A tryptophan on a loop, with a second tryptophan on the adjoining strand, marks a site where aromatic side chains mix with acidic ones. It belongs to the target, a DUF2958 domain-containing protein from Candidatus Sulfurimonas baltica.

Target sequence: MKLMTEELKKQFPKLGATDGQPMRERVVYAKFFDPSGSWTWYAFEFDTKDEFFGLVDGFEKELGSFSLREMQSVKGPFGLGIERDLYFGQPKVGDIKRLAEWLKDWEDAEKRYG

The starting binder, an antibody Fv: VH: QVQLQESGPGLVKPSETLSLTCTVSGFSARRNSVHWVRQAPGKGLEWLGVIFNSGTTTYNTPFTSRLTISVDTSKNQFSLKLSSVTAADTAVYYCARPIVEVLLHWGQGTLVTVSS VL: EIVLTQSPDFQSVTPKEKVTITCRASQSVSSYLHWYQQKPDQSPKLLIKHATVLESGIPSRFSGSGSGTDFTLTINSLEAEDAATYYCQQFNSLPFTFGQGTKLEIK

This is the structural model for those sequences.
Amino acid sequence: MKLMTEELKKQFPKLGATDGQPMRERVVYAKFFDPSGSWTWYAFEFDTKDEFFGLVDGFEKELGSFSLREMQSVKGPFGLGIERDLYFGQPKVGDIKRLAEWLKDWEDAEKRYG
Amino acid sequence: QVQLQESGPGLVKPSETLSLTCTVSGFSARRNSVHWVRQAPGKGLEWLGVIFNSGTTTYNTPFTSRLTISVDTSKNQFSLKLSSVTAADTAVYYCARPIVEVLLHWGQGTLVTVSS
Amino acid sequence: EIVLTQSPDFQSVTPKEKVTITCRASQSVSSYLHWYQQKPDQSPKLLIKHATVLESGIPSRFSGSGSGTDFTLTINSLEAEDAATYYCQQFNSLPFTFGQGTKLEIK
């Protein structure tokens, strides 16, 4: 499964472009997941080469950078690796029900810490 | 190029506070979490804690009362403070950055000795 | 907390031998088990990620296998430069834990 296509890479804003946007308004252009585990990546930005910025839902939900090449290198049981969710669309963070609790906490923390 | 560099005093007296800085480049402290790991001389690796880019921290259980991890995003720096140190806190201290479920980028480590 | 138990603690080996190091987790970590190499006075270096995936730049004589609770690191033809301490580490859940380490020395 291809994690990135030429058409998809053109849709991403560059690294840093979502700084200052309210979190609920940020668009998730791609969702990646590990079918052998619970890890999910919600990508906001891509540098057209290797680096994403987005929300990493692993042992904790956190913003972070992650690598296209690193995700492509992961191989699980039976040859399964990290996959792109082809049915996810490109919703705003505020429209993703699974993220609603995290988003509330994020917005509360943003008010306290700036 | 991603780099992490630990710095701080090499010697700390018992009962005082150990204070370290991890200066990072090649990535933004605003956009990334950092983990701290230590290794006592001749011993194995011990995970201390993490600061997430939300500012939230999680500490390993033995350290919850003594450990503070913080970040100054304007300086691209992470900090560790460990209070009430004893000789058992003598170790090499590392900061490390996760990538895709892996602590991939490690600093070189800095030795802190707790001695009178 | 997930305890990782390595075996053996120490092994003295001859170059060209096959070396096997095991790591057992107290509960399943799926494939979130990594192997690090640490040489004296150096920071840990990633060898194998996700139990089986060789990190870029690591020699092909290193391999990993296993899932769930039982994992193996294999060095198929040991070289002198492989003298080091090896750690498994789980990244499945907090707190992260490391195995106690396996020290390899060259005879």

Residues are numbered sequentially along each chain, not by an antibody scheme. All structures and binding outcomes here are computer predictions, not measurements. Each round tests one replacement against the incumbent, the best design so far.

## Round 1: light-chain Y32D

What happens when Y32D puts an aspartate in light-chain CDR-L1?

Result: Predicted affinity falls sharply, and the starting design stays. The tyrosine hydrogen-bonds to target D34 and rests against G37, whereas the variant cannot be placed reliably. Aspartate probably loses that bond and repels D34.

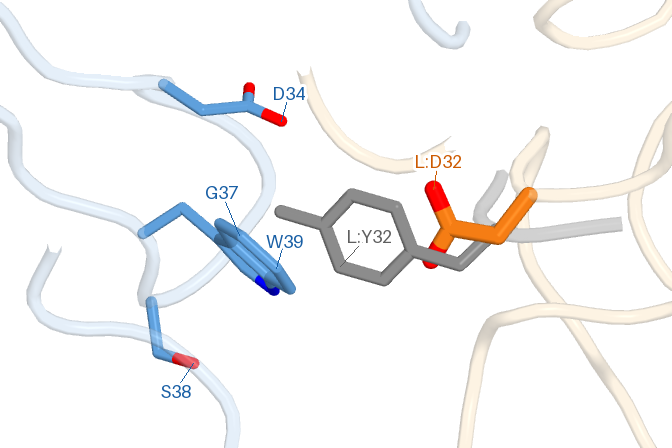
Light-chain Y32D near target D34, G37 and W39, with the old side chain gray, the new one orange and target residues blue. Throughout, dashed lines are the polar contacts of just the one model drawn; only those that persist from model to model count as bonds in the text.

## Round 2: heavy-chain R31F

How does an aromatic ring fare in heavy-chain CDR-H1, with R31F?

Result: The variant is predicted to bind far worse and is set aside. The arginine forms salt bridges with target D19 and E45 and lies against F53. The variant's pose is uncertain, but a bulky nonpolar ring may be a poor neighbour for those acids.

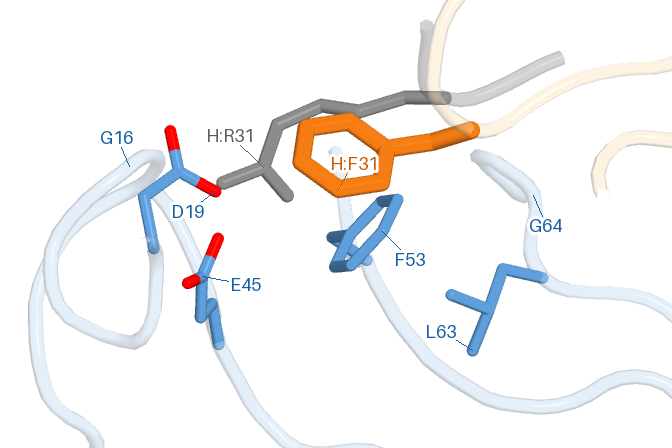
Heavy-chain R31F laid onto the earlier pose, with target D19, E45 and F53.

## Round 3: light-chain F91V

What does F91V do in light-chain CDR-L3?

Result: It is predicted to be very harmful, so phenylalanine stays. The ring packs against target W39, the loop tryptophan, and F59. No dependable pose emerges with valine, which is probably too short to reach both aromatics.

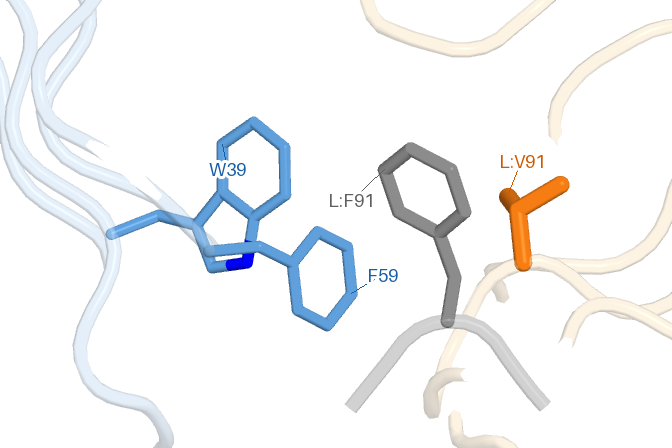
Light-chain F91V beside target W39 and F59.

## Round 4: heavy-chain R31I

What if heavy-chain R31I introduces a branched aliphatic side chain?

Result: Predicted affinity is much lower, and the incumbent holds. Isoleucine cannot form the arginine's salt bridges to target D19 and E45, and the complex is not modelled with confidence. As with phenylalanine, hydrophobic bulk may not suit this partly acidic spot.

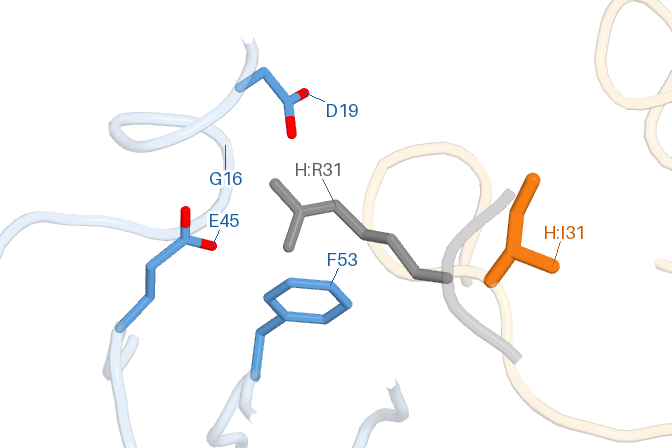
Heavy-chain R31I overlaid on the earlier pose, near target D19, E45 and F53.

## Round 5: light-chain V53L

How does light-chain CDR-L2 respond to the extra carbon of V53L?

Result: The replacement is predicted to be harmless, with no clear gain, so valine stays. Valine touches target S73 and K75, leucine only S73. Elsewhere, heavy-chain R97 gains a hydrogen bond to target S65, while heavy-chain I99 and V100 lose packing on target E70 and M71, respectively. These and other shifts may roughly cancel.

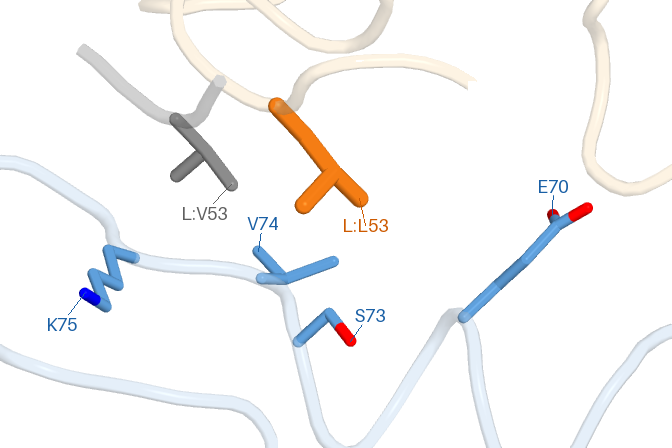
Light-chain V53L with target S73, V74 and K75.

## Round 6: heavy-chain R31H

What comes of placing a polar ring in CDR-H1 through heavy-chain R31H?

Result: Predicted affinity falls steeply, and arginine is retained. The variant has no trustworthy pose. Histidine is shorter, more rigid and mostly neutral, so it may give up the salt bridges to target D19 and E45 without fitting well beside F53.

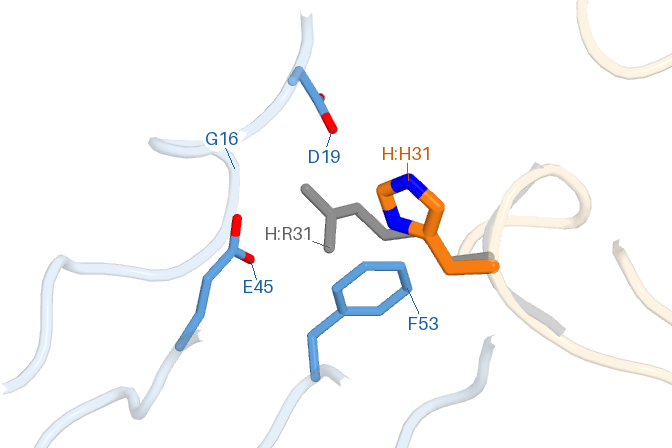
Heavy-chain R31H laid onto the earlier pose, beside target D19, E45 and F53.

## Round 7: light-chain F91L

How does leucine compare with phenylalanine in light-chain F91L?

Result: The variant is predicted to bind worse and is dropped, though the loss is smaller than with valine. Its placement is unclear. Leucine plausibly fills some of the space against target W39 and F59, but it lacks a flat aromatic face.

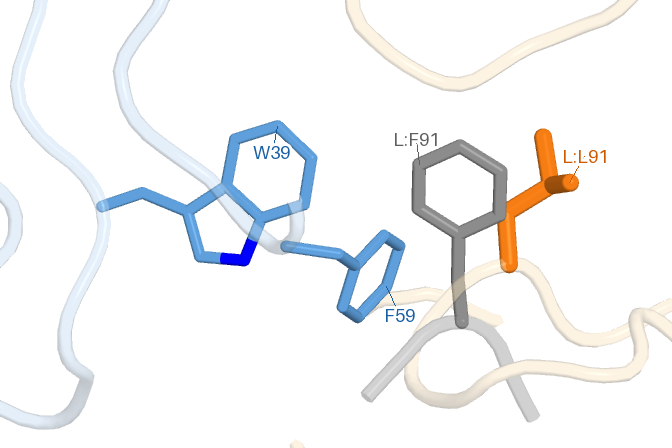
Light-chain F91L next to target W39 and F59.

## Round 8: light-chain F91Y

What happens when light-chain F91Y adds a hydroxyl to the ring?

Result: Predicted affinity is lower, and phenylalanine again stays. With no reliable pose, it is unclear whether packing on target W39 and F59 survives. The hydroxyl may crowd this hydrophobic patch or be buried without a partner.

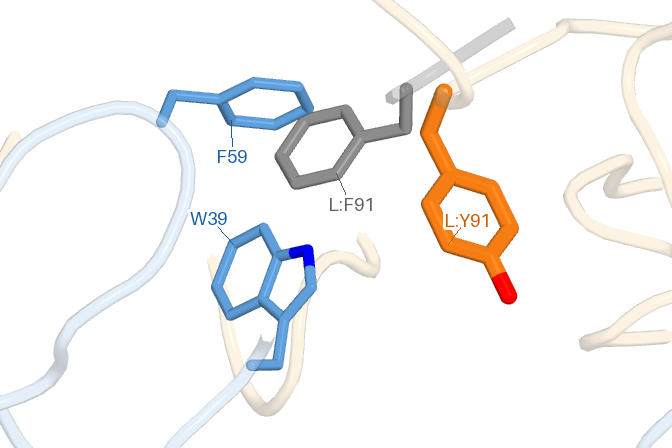
Light-chain F91Y with target W39 and F59.

## Round 9: heavy-chain S33L

What is the effect of S33L in heavy-chain CDR-H1?

Result: It is predicted to be strongly harmful and is not kept. Serine hydrogen-bonds to target E62, which a leucine side chain cannot do. The variant finds no convincing pose, perhaps because it pushes nonpolar bulk against that carboxylate.

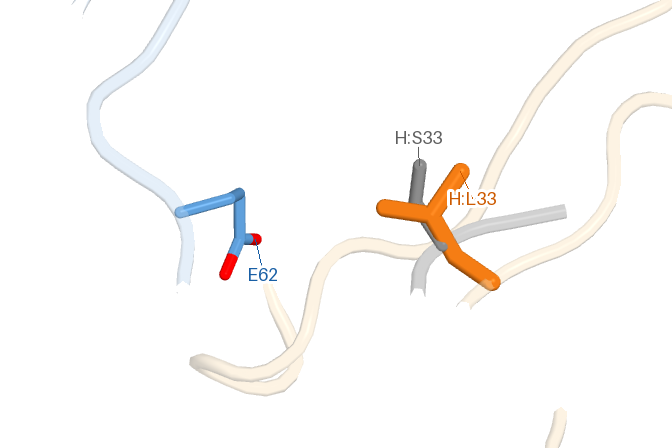
Heavy-chain S33L beside target E62.

## Round 10: heavy-chain N53T

How does heavy-chain CDR-H2 take N53T, an exchange of amide for hydroxyl?

Result: Predicted affinity rises sharply, and the variant becomes the incumbent. Like asparagine, threonine packs against target L63 and hydrogen-bonds to its backbone. It also bonds to target E62 through both side chain and backbone. Elsewhere, heavy-chain R31 gains a backbone-to-backbone hydrogen bond with target S65, and heavy-chain L104 meets target E70. A hydroxyl is a good partner for a carboxylate, and this one may help seat the whole heavy chain.

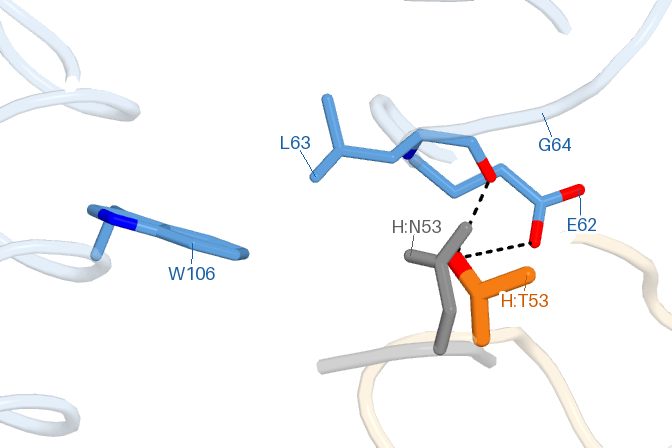
Heavy-chain N53T with target E62, L63 and W106.

## Round 11: heavy-chain R31N

With heavy-chain T53 in place, what does heavy-chain R31N do?

Result: The variant is predicted to bind better and takes over as incumbent. Asparagine gives up the salt bridges to target D19 and E45 but keeps the packing on F53 and the backbone bond to S65. The salt bridges thus appear dispensable here, and a compact amide may fit where rings and branched hydrocarbons do not. Those were tested before N53T, however, so the background may also matter.

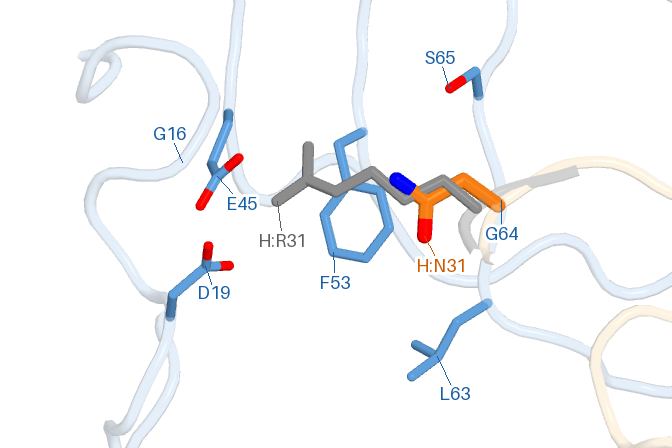
Heavy-chain R31N among target D19, E45, F53 and S65.

## Round 12: heavy-chain L104H

What follows from L104H in heavy-chain CDR-H3?

Result: Predicted affinity is far lower, so leucine remains. It lies against target E70, while the histidine variant cannot be positioned with any certainty. A polar ring might seem a natural partner for glutamate, but leucine's shape and hydrophobicity probably matter more.

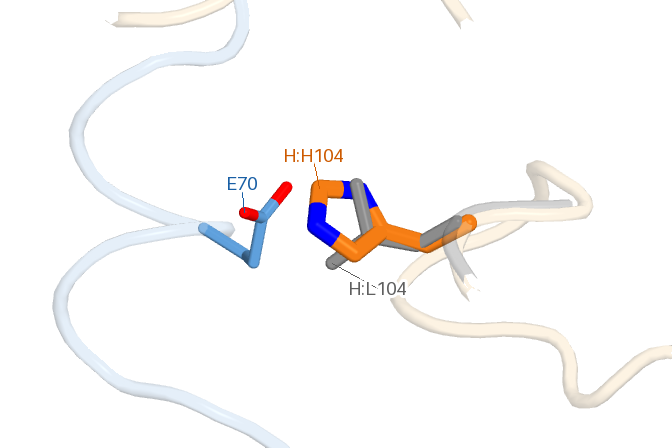
Heavy-chain L104H near target E70.

## Round 13: light-chain V53A

What if light-chain V53A trims this CDR-L2 side chain to a methyl group?

Result: The replacement is predicted to be very harmful and is discarded. In the incumbent, valine rests on target K75, whereas alanine only grazes S73. Since leucine is tolerated, the position seems to need enough nonpolar bulk to reach the target.

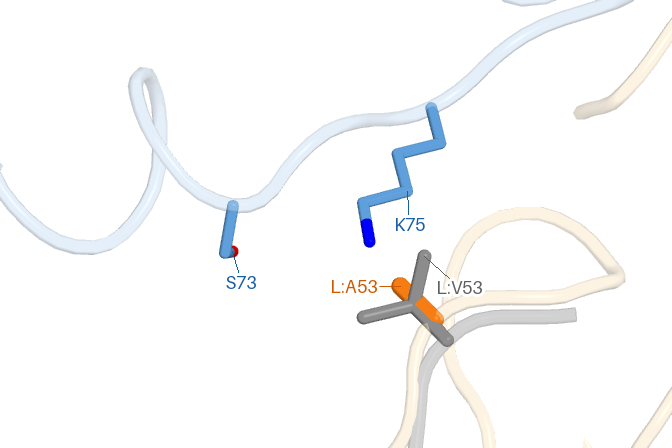
Light-chain V53A with target S73 and K75.

## Round 14: heavy-chain E101M

How does removing a charge from heavy-chain CDR-H3 with E101M play out?

Result: It is predicted to be helpful and is carried forward. Glutamate packs against target W39, W41 and D34, placing its negative charge near that of D34. Methionine keeps both tryptophan contacts without the repulsion. That relief probably outweighs the packing lost between light-chain S31 and target P77, and between light-chain Y32 and target G37.

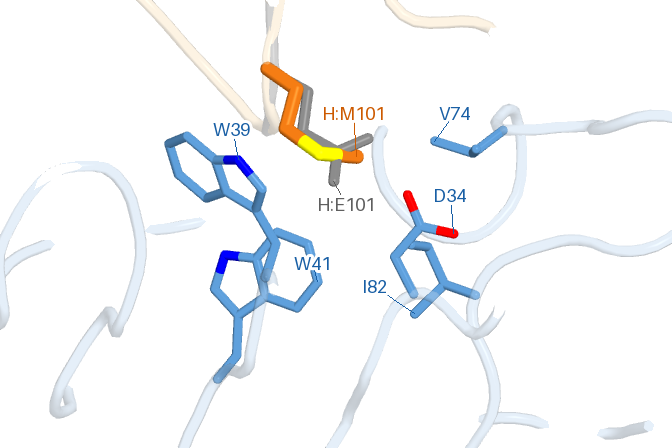
Heavy-chain E101M among target D34, W39 and W41.

## Round 15: light-chain T52S

What does T52S, which removes a methyl group, do in light-chain CDR-L2?

Result: Predicted affinity is essentially unchanged, and the incumbent stands. Both threonine and serine merely brush target K75, so the methyl group seems to contribute little.

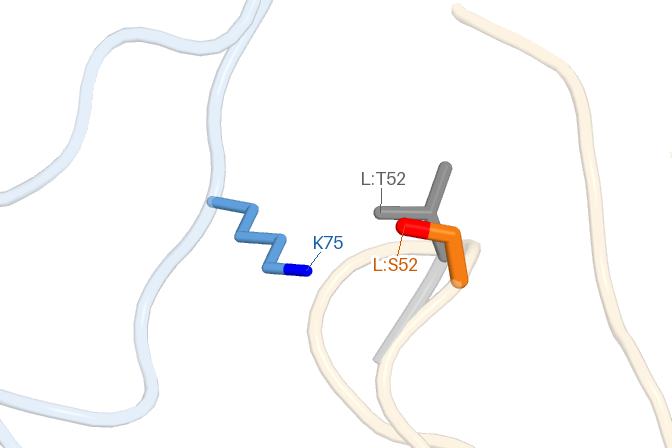
Light-chain T52S beside target K75.

## Round 16: heavy-chain F52K

How does a positive charge fare in heavy-chain CDR-H2, with F52K?

Result: The variant is predicted to bind much worse and is not adopted. Phenylalanine lies across target F59, E60 and E62. Lysine makes a salt bridge to E60 and still touches E62, but leaves F59. Despite some new contacts elsewhere, hydrogen bonds from heavy-chain N31 to target S65 and from heavy-chain S54 to target E60 disappear. The ring may support the surrounding interface in a way a charge pair cannot.

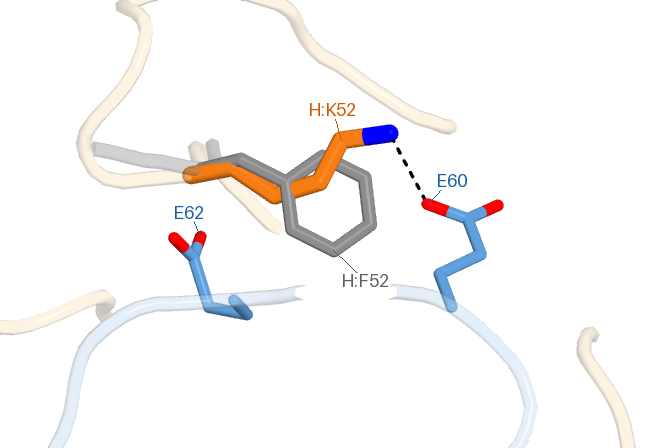
Heavy-chain F52K with target E60 and E62, the old binder laid onto the new pose.

## Round 17: light-chain S30R

What happens when S30R brings an arginine into light-chain CDR-L1?

Result: Predicted affinity falls a long way, so serine stays. In the incumbent it makes only glancing contact with target S36, while arginine hydrogen-bonds to that residue's backbone. These contacts do not explain the loss.

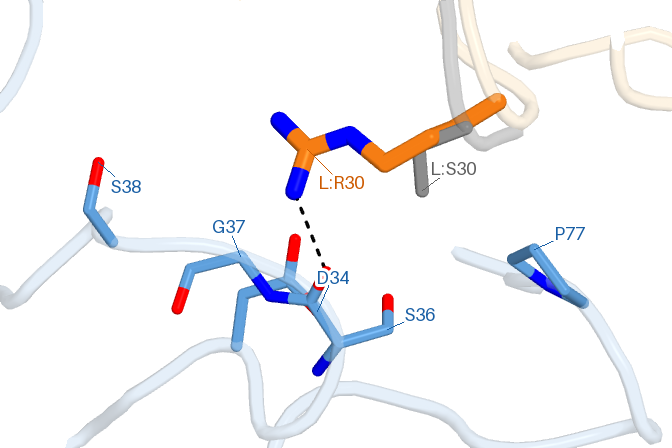
Light-chain S30R near target D34, S36 and P77.

## What this target wants

The best design overall carries heavy-chain N53T, R31N and E101M with an unchanged light chain, and is predicted to bind far better than the start, in a confidently modelled pose.

Final sequence: VH: QVQLQESGPGLVKPSETLSLTCTVSGFSARNNSVHWVRQAPGKGLEWLGVIFTSGTTTYNTPFTSRLTISVDTSKNQFSLKLSSVTAADTAVYYCARPIVMVLLHWGQGTLVTVSS VL: EIVLTQSPDFQSVTPKEKVTITCRASQSVSSYLHWYQQKPDQSPKLLIKHATVLESGIPSRFSGSGSGTDFTLTINSLEAEDAATYYCQQFNSLPFTFGQGTKLEIK

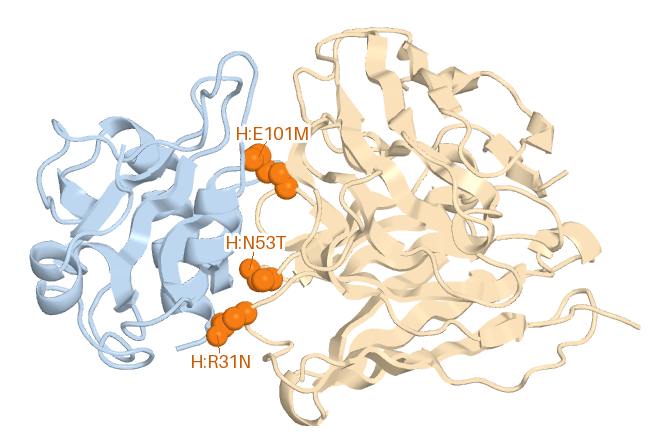
The final complex, with the target pale blue, the binder pale orange and the side chains that differ from the start as orange spheres.

Against the target's aromatic residues, the predictions favor well-fitted hydrophobic side chains. Light-chain F91 spans target W39 and F59 and outranks valine, leucine and tyrosine. Heavy-chain M101 covers target W39 and W41, and heavy-chain F52 lays a ring across target F59, E60 and E62. Along target E70 to K75, they favor leucine at heavy-chain 104 and valine or leucine at light-chain 53.

For polar contacts, the predictions favor neutral hydrogen-bonding residues: heavy-chain T53 at target E62 and L63, compact heavy-chain N31 beside target F53 and S65, and light-chain Y32 at target D34. Serine is also preferred to leucine at heavy-chain 33.

They argue against negative charge near target D34, rings or branched hydrocarbons at heavy-chain 31, alanine at light-chain 53 and arginine at light-chain 30. Although the site is acidic, trading the ring at heavy-chain 52 for a salt bridge is predicted to cost far more than it gains.